# A nanobody against protein-L-isoaspartate O-methyltransferase

A proline set in a helix, with a phenylalanine beside it, is the landmark of this site on protein-L-isoaspartate O-methyltransferase from Salisediminibacterium halotolerans. All structures and outcomes here came from computer predictions, and none was confirmed by experiment.

Target sequence: MSKQIREHFQQLDRRLFMEKDQELAANDIPLSIGHGQTISQPTLVLNMTLALDLHPSQRVLEIGTGSGYQTAMISPFVKELYTVERIETLYQKAKKRFAKFGYENVFPIYADGSKGYEEKAPYDRIIVTAASEQIPEALISQLAPGGRMIIPIGTRRMQKLQQIDKDDNSNLTIETIEYVLFVPLKPSVEKD

Starting nanobody: QVQLVESGGGLVQAEGSLRLSCLVSGDILGSTILGWYRQAPGKQREFVARIFGSSFTRYADSVRGRFTISKDNSKKTLYLQMGSLQPEDTAVYYCRLSYAGVYWGQGTQVTVSS

Predicted starting complex, target first:
Amino acid sequence: MSKQIREHFQQLDRRLFMEKDQELAANDIPLSIGHGQTISQPTLVLNMTLALDLHPSQRVLEIGTGSGYQTAMISPFVKELYTVERIETLYQKAKKRFAKFGYENVFPIYADGSKGYEEKAPYDRIIVTAASEQIPEALISQLAPGGRMIIPIGTRRMQKLQQIDKDDNSNLTIETIEYVLFVPLKPSVEKD
Amino acid sequence: QVQLVESGGGLVQAEGSLRLSCLVSGDILGSTILGWYRQAPGKQREFVARIFGSSFTRYADSVRGRFTISKDNSKKTLYLQMGSLQPEDTAVYYCRLSYAGVYWGQGTQVTVSS
């Protein structure tokens, strides 16, 4: 799986997820996509995808669709991918991209992502692309036994990207992957 | 842009085998998803199989264990090896390519007689 994810990363064109500054798309930096949001640094997206330990039978939840770049990195490797976006304009743009690109296993949702998406729970994997100061209990409850969550935890200035594994007895193991800086996870939707 | 041409369809007896081919013309960008879909008379087009990367495959439950998807990048060709064919497999089979857009072939008829 790791080899195929790295090949996909090398071949997925970030320009497909951007409307401006496309000449910078190959640079390993985050770029603005408006509304106080960014398209993530490519190597961070790769590292988070690898950390998820993806499998074709999995149901996956992504909190913070954004540009859809992380979504596109995950979707070829899983059964179903539900992705939640609180900002209406970003939701609509990503939804159109997924339809245009033919992603048949991606289900975009316009909602408050801080509560997850209970309708399709449980999830084998959860990835959060916005920072939370505390581990969200709603997301832990929606994580399947044997499941894994990748989430940045910390303040606006200092965040740890954490891997949280849930065993068959609902015990959690938490490991720090790296230091990161994401926009805050907000408990609301935003109309444009 | 990208064109897809299916071949290898035809009439076959139940329990028989066929191999479908799809020639891909034009440039194939990396991270391309290739697949087979089918449409039986009076039914909606349904997923059969897909391949991503070198060997990451998925199958519809109705064909798992009987059909094998593969590709040959040097020949720009996608394959569907169909075994243990049943009358319910009778359909027009379509090749599909997706990356920055979705492209379909014209289809090839597979007819399985009892």
């Amino acid at each position: 799986m790791s080899k195929q994810i790295r090949e996909h990363f090398q071949q997925l064109d970030r320009r497909l997820f951007m409307e401006k500054d496309q000449e910078l798309a190959a640079n390993d930096i985050p770029l603005s996509i408006g509304h106080g949001q960014t398209i993530s640094q490519p190597t961070l997206v790769l590292n988070m995808t690898l950390a998820l330990d993806l499998h074709p039978s999995q149901r996956v939840l992504e909190i913070g669709t954004g540009s859809g770049y992380q979504t596109a990195m995950i979707s070829p490797f899983v059964k179903e991918l539900y992705t939640v976006e609180r900002i209406e304009t970003l939701y609509q743009k990503a939804k159109k991209r997924f339809a245009k690109f033919g992603y048949e296993n991606v289900f975009p949702i316009y909602a408050d992502g801080s509560k997850g998406y209970e309708e399709k729970a449980p999830y084998d994997r959860i990835i959060v692309t916005a920072a939370s100061e505390q581990i969200p209990e709603a997301l832990i409850s929606q994580l399947a036994p044997g499941g894994r969550m990748i989430i940045p935890i910390g303040t606006r200035r200092m965040q740890k990207l954490q891997q949280i594994d849930k065993d068959d007895n609902s015990n959690l193991t938490i490991e720090t992957i790296e230091y990161v800086l994401f926009v805050p996870l907000k408990p609301s939707v935003e109309k444009d | 842009q990208v064109q897809l041409v299916e071949s290898g369809g035809g009439l076959v007896q139940a329990e028989g085998s066929l191999r479908l081919s799809c020639l891909v013309s034009g440039d194939i960008l990396g991270s391309t998803i290739l697949g087979w879909y089918r449409q039986a008379p009076g039914k909606q087009r349904e997923f059969v199989a897909r391949i991503f990367g070198s060997s990451f495959t998925r199958y519809a439950d109705s064909v798992r264990g009987r059909f094998t998807i593969s590709k040959d990048n040097s020949k720009k060709t996608l394959y569907l090896q169909m075994g243990s064919l049943q009358p319910e497999d009778t359909a027009v089979y379509y090749c599909r390519l997706s990356y920055a857009g979705v492209y379909w072939g014209q289809g090839t008829q597979v007819t399985v007689s009892s």

Numbering runs sequentially along each chain rather than following an antibody scheme. The landmark pair was the target's Pro76 and Phe77, which faced the nanobody's CDR2. CDR1 met the target's His8 and Gln11, while CDR3 reached its Leu16, Gly102 and Glu104. Each round mutated the best design so far and was compared with it.

## CDR2 and the surface around Pro76

Round 1 combined F52V, S54T and R58M in CDR2 with G101A in CDR3. Phe52 had rested against the target's His8, Pro76 and Phe77, and Arg58 had bonded to the target's Pro56 backbone and leaned on Lys79. Ser54 had only grazed the target's Gln4 and Glu7, as Gly101 had its Lys100 and Phe101. The variant was predicted to bind better, and all four mutations were kept.

Val52 retained Pro76 and Phe77, Thr54 hydrogen-bonded to Glu7, and Met58 lay against Pro56, Val78 and Lys79. Ala101 remained peripheral. A new polar anchor and an uncharged side chain beside a lysine may both have helped, though neither was tested alone.

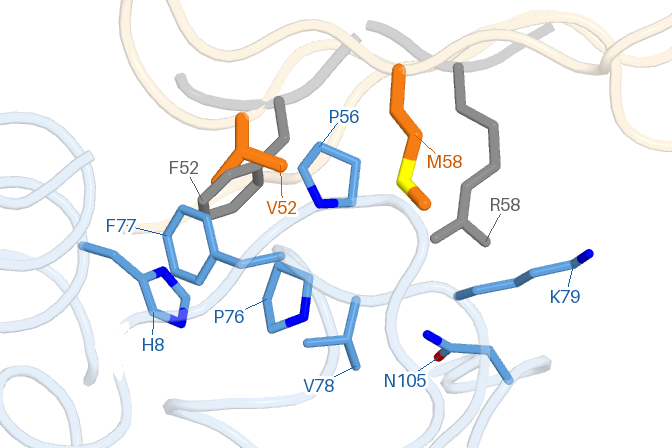
R58M and F52V near the target's Pro56, Pro76, Phe77 and Lys79, with old side chains in gray, new ones in orange and target residues in blue. These views use one predicted model apiece and draw its polar contacts as dashes; the text goes by what most predictions agree on, which may be fewer bonds.

Round 2 applied the reversions M58R and A101G, removing the methionine from the target's Pro56, Val78 and Lys79 and the alanine from the fringe of the site. Predicted binding was far worse, and no reliable complex emerged. At least one of these residues evidently mattered, plausibly Met58, given its closer contact.

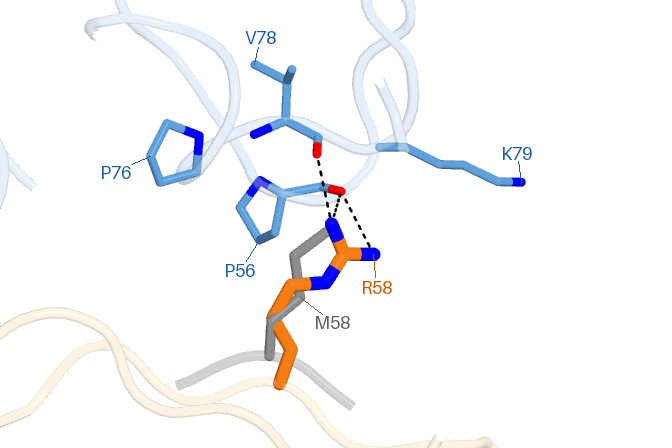
M58R beside the target's Pro56, Val78 and Lys79.

In round 3, S31H in CDR1 accompanied R50L, T54Y and F56I. Ser31 had bonded to the target's His8 and Gln11, Arg50 to the backbone of Pro76 and Val78, and Thr54 to Glu7. Phe56 had nestled among the target's Met1, Gln4, Pro56 and Phe77. This design was predicted to bind far worse and could not be placed with confidence. Leucine cannot donate arginine's side-chain hydrogen bonds, but any of the mutations could have been responsible.

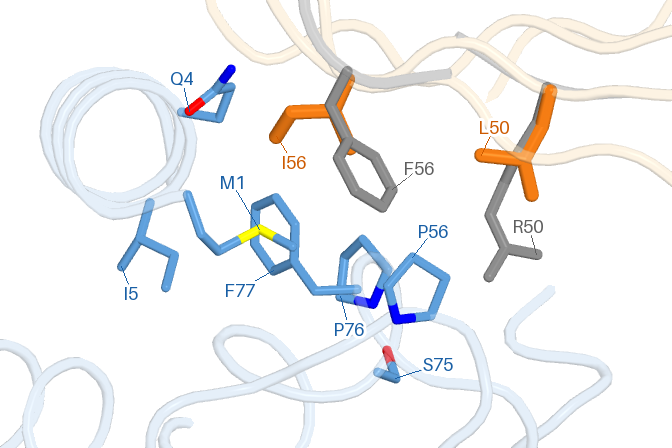
F56I and R50L, overlaid on the earlier design's pose, near the target's Met1, Pro56, Pro76 and Phe77.

Round 4 tested R50K alone, replacing the arginine that rested on the target's Pro76 and bonded to its backbone and that of Val78. The lysine version was predicted to bind better and was carried forward. Lys50 kept only the Pro76 backbone bond. Nearby, the nanobody's Ser55 gained a hydrogen bond to the target's Gln4, while Met58 left Val78. A slimmer donor may have let CDR2 settle more comfortably, although the contacts alone did not show a clear gain.

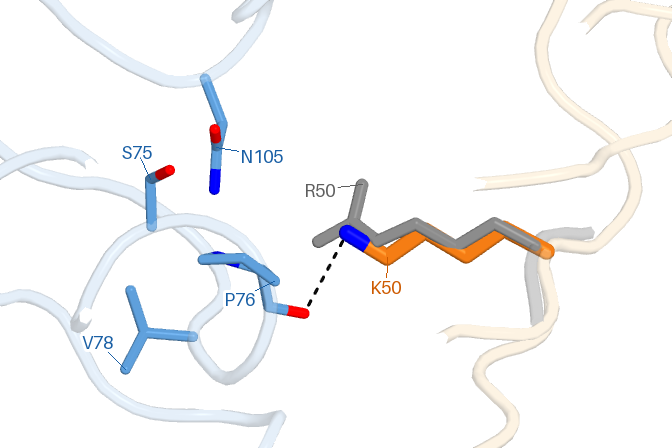
R50K beside the target's Pro76 and Val78.

Round 5 made M58W, where methionine lay against the target's Pro56. The model expected worse binding. Tryptophan still touched Pro56, but the nanobody's Val52 lost the target's Phe77, and Ser55 lost its bond to Gln4. The rigid, bulky ring probably displaced its neighbors.

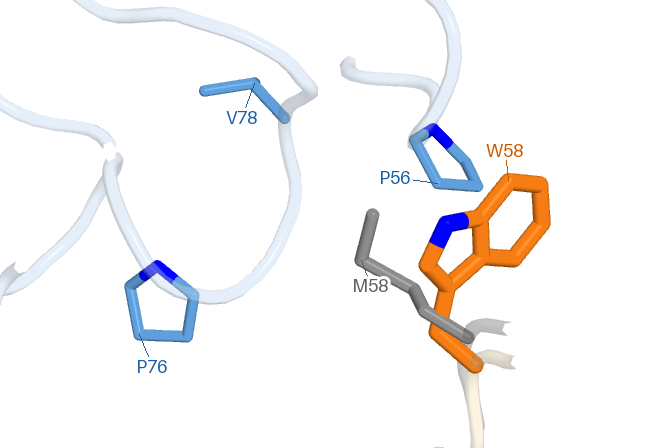
M58W near the target's Pro56, Pro76 and Val78.

## CDR1 and CDR2 along the N-terminal helix

Round 6 brought together G30R, K50M, T54I and F56L. Gly30 had skimmed the target's Gln11, Lys50 and Thr54 had bonded to Pro76 and Glu7, and Phe56 had sat between the target's N-terminus and its Pro56 and Phe77. The prediction was for far worse binding, with no dependable placement. Methionine and isoleucine lack the donor groups of the residues they replaced, which offered one possible explanation.

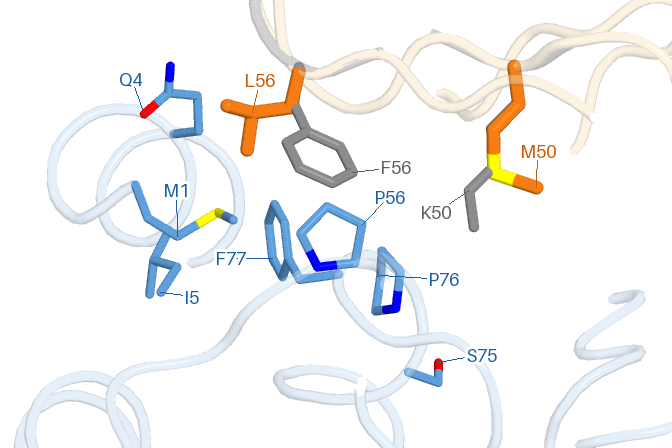
F56L and K50M, superimposed on the earlier pose, with the target's Met1, Pro56, Pro76 and Phe77.

Round 7 introduced S31W, K50L, T54Y and M58I. Ser31 and Met58 had touched the target's Gln11 and Pro56, respectively, while Lys50 and Thr54 had held Pro76 and Glu7. This set was also predicted to bind far worse, and its orientation was uncertain. Large rings in place of small hydroxyl residues may have crowded the helix, though the other mutations could equally have been at fault.

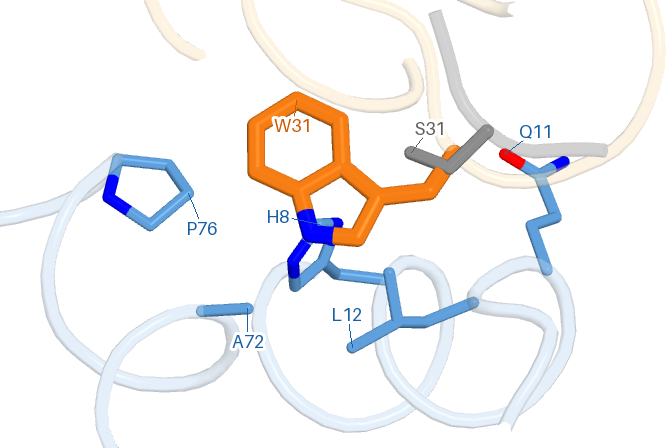
S31W, modelled onto the earlier pose, near the target's His8, Gln11 and Leu12.

Round 8 paired S31P, at the contact with the target's Gln11, with F56H, amid its Met1, Gln4, Pro56 and Phe77. Far worse binding was predicted, again without a trustworthy complex. Proline restricts a loop's backbone, and histidine is more polar than phenylalanine, so either could have disturbed the fit.

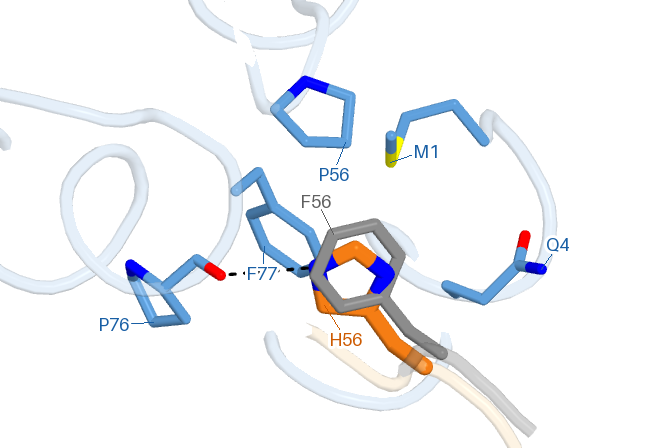
F56H among the target's Met1, Gln4, Pro56 and Phe77.

Round 9 changed CDR1 with L29F and T32G, at positions that had no persistent contact with the target. The pair was predicted to bind better and joined the best design so far. Neither new residue made a lasting contact, so the interface did not explain the gain. An effect on loop shape was possible.

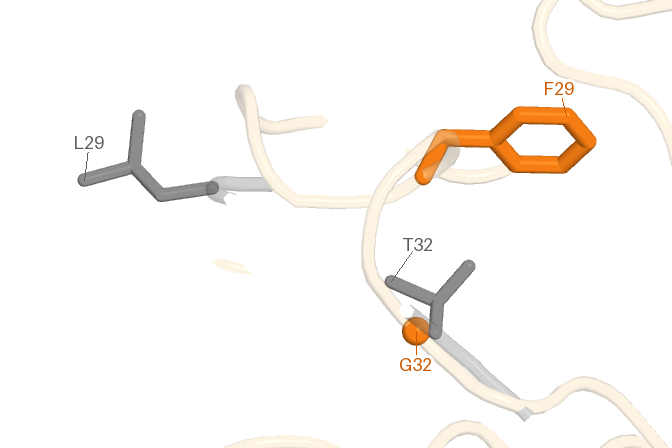
T32G and L29F, with no target residue close enough to be drawn.

## CDR3 between Leu16 and Phe101

In round 10, Y99S replaced a tyrosine that bonded to the backbone of the target's Gln11 and lay against Leu16. It was predicted to bind worse. Ser99 merely brushed the target's Phe101, and the nanobody's Ser31 also lost its bond to Gln11. Serine offers a hydroxyl too, but apparently lacked the reach and nonpolar surface that the ring supplied.

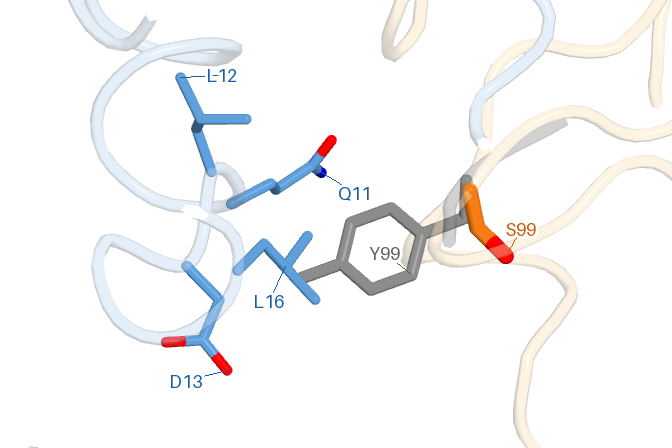
Y99S near the target's Gln11, Asp13 and Leu16.

Round 11 tried S98R, at a serine that scarcely met the target's Phe101. Predicted binding became worse. Arg98 spread across the target's Phe101, Gly102 and Tyr103, but the nanobody's Tyr99 lost its bond to the Gln11 backbone. The added contact seemed to come at the cost of shifting a useful neighbor.

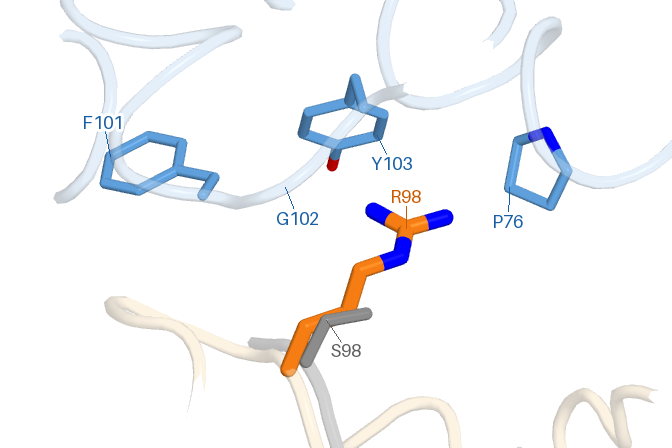
S98R beside the target's Phe101, Gly102 and Tyr103.

## CDR1 and CDR2 around Gln4, Glu7 and Gln11

Round 12 combined S55R and F56L. Ser55 was by then only lightly touching the target's Gln4, while Phe56 contacted its Met1, Gln4, Pro56 and Phe77. The result was predicted to bind far worse. Arg55 found no stable partner, and Leu56 kept only Met1 and Phe77. The nanobody's Lys50 lost its Pro76 bond, though Met58 gained the target's Phe77 and Ala100 its Leu16. Leucine may have been too small to span this patch, but the arginine's effect could not be separated.

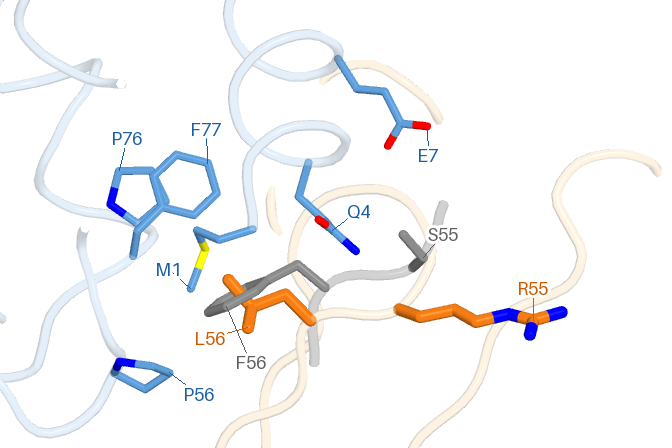
F56L and S55R near the target's Met1, Gln4, Pro56 and Phe77.

Round 13 made S31L, G53Q, T54F and F56R. Ser31 had bonded to the target's Gln11, Thr54 had bonded to Glu7 with Gly53 just alongside, and Phe56 had covered the patch around Phe77. The model predicted far worse binding and gave no convincing arrangement. Lost hydroxyls, added bulk and a charge on a largely nonpolar patch were all plausible causes.

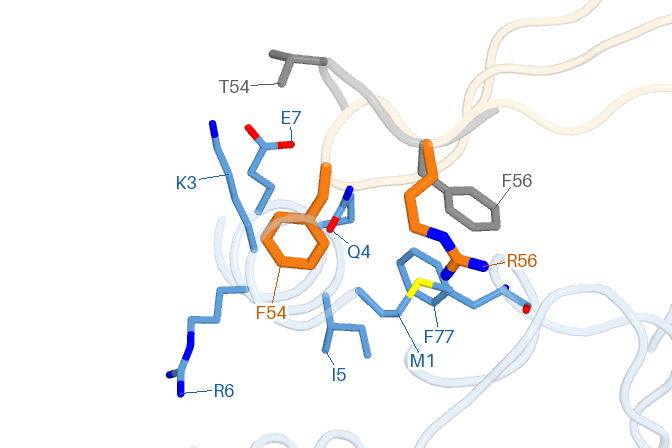
T54F and F56R, placed on the earlier pose, near the target's Met1, Gln4, Glu7 and Phe77.

Round 14 used S31I and T54L, replacing the residues that hydrogen-bonded to the target's Gln11 and Glu7. This variant was predicted to bind worse. Ile31 rested against Gln11, and the nanobody's Gly30 picked up a backbone bond to it, but Leu54 hardly reached Glu7. The lost Glu7 bonds were the likelier cause, since Gln11 still had partners.

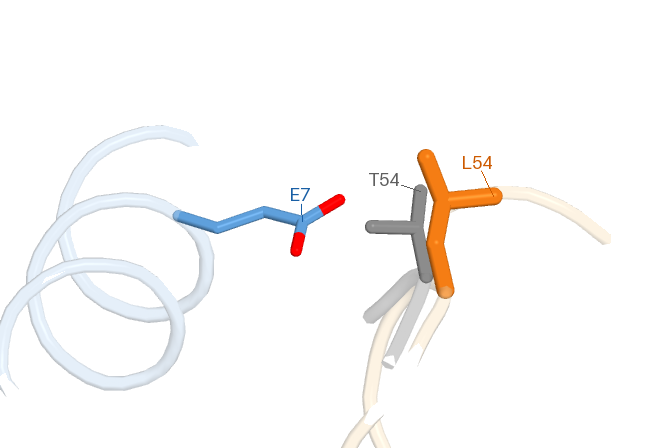
T54L beside the target's Glu7.

## Glu104 and the Pro76 patch

Round 15 tested R96W in CDR3. Arg96 had formed a salt bridge with the target's Glu104 and a hydrogen bond to its Gly102 backbone. With tryptophan, the design was predicted to bind far worse. Trp96 barely met Gly102, and the nanobody's Ser31 and Tyr99 lost their bonds to Gln11. New bonds from its Ser98 and Val102 to the backbone of the target's Phe101 and Lys100 did not compensate. The charge pair probably helped position the whole loop.

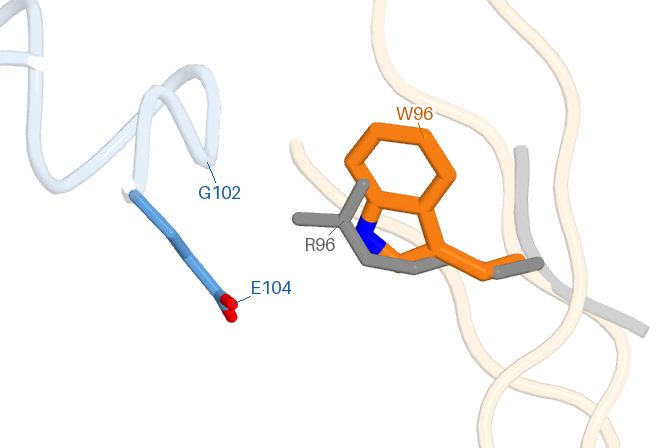
R96W near the target's Gly102 and Glu104.

Round 16 paired I33L, where CDR1 rested on the target's Pro76, with F56S, at the contact with its Met1, Gln4, Pro56 and Phe77. Binding was predicted to be far worse, and the complex was too uncertain to interpret. Losing the ring seemed the larger change, though the leucine may have contributed.

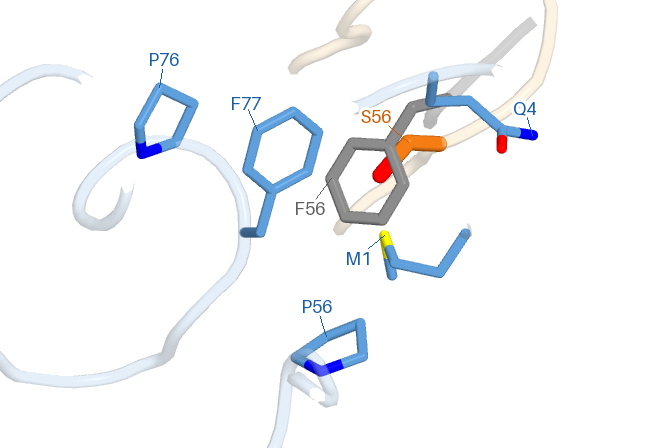
F56S among the target's Met1, Gln4, Pro56 and Phe77.

## The whole interface

The best design overall came from round 9 and carried L29F, T32G, R50K, F52V, S54T, R58M and G101A. It was predicted to bind far better than the starting nanobody, with a confidently modelled interface.

Final nanobody: QVQLVESGGGLVQAEGSLRLSCLVSGDIFGSGILGWYRQAPGKQREFVAKIVGTSFTMYADSVRGRFTISKDNSKKTLYLQMGSLQPEDTAVYYCRLSYAAVYWGQGTQVTVSS

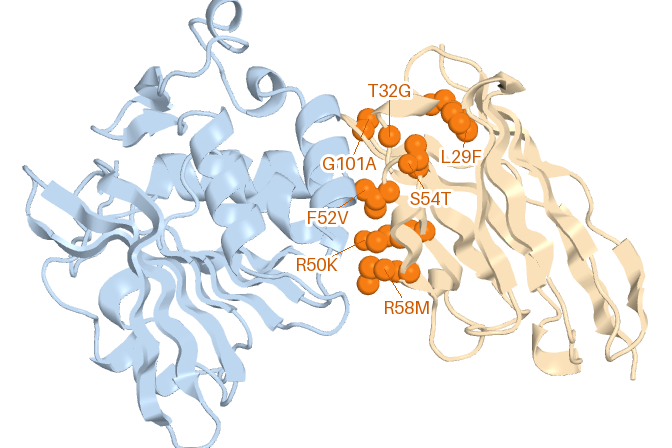
The final complex, with the target in pale blue, the nanobody in pale orange and side chains that differ from the start as orange spheres.

The predictions favored nonpolar cover for the target's Pro56, Pro76 and Phe77, supplied by the nanobody's Ile33, Val52, Phe56 and Met58. Every variant that replaced Phe56 fared far worse, though each carried other mutations too. Position 58 suited flexible methionine better than tryptophan, and at position 50 lysine was preferred to arginine as the donor to the Pro76 backbone.

Around that patch, the predictions favored specific polar partners. The clearest were the nanobody's positively charged Arg96 for the target's Glu104, which framework Tyr37 also bonded to, and its aromatic Tyr99 for Leu16 and the Gln11 backbone. Small hydroxyl residues at binder positions 31 and 54 suited Gln11 and Glu7, although that evidence came from combined mutations. The predictions argued against trading these polar groups for hydrophobic bulk, and against enlarging positions 58 or 98 in ways that cost neighboring residues their contacts.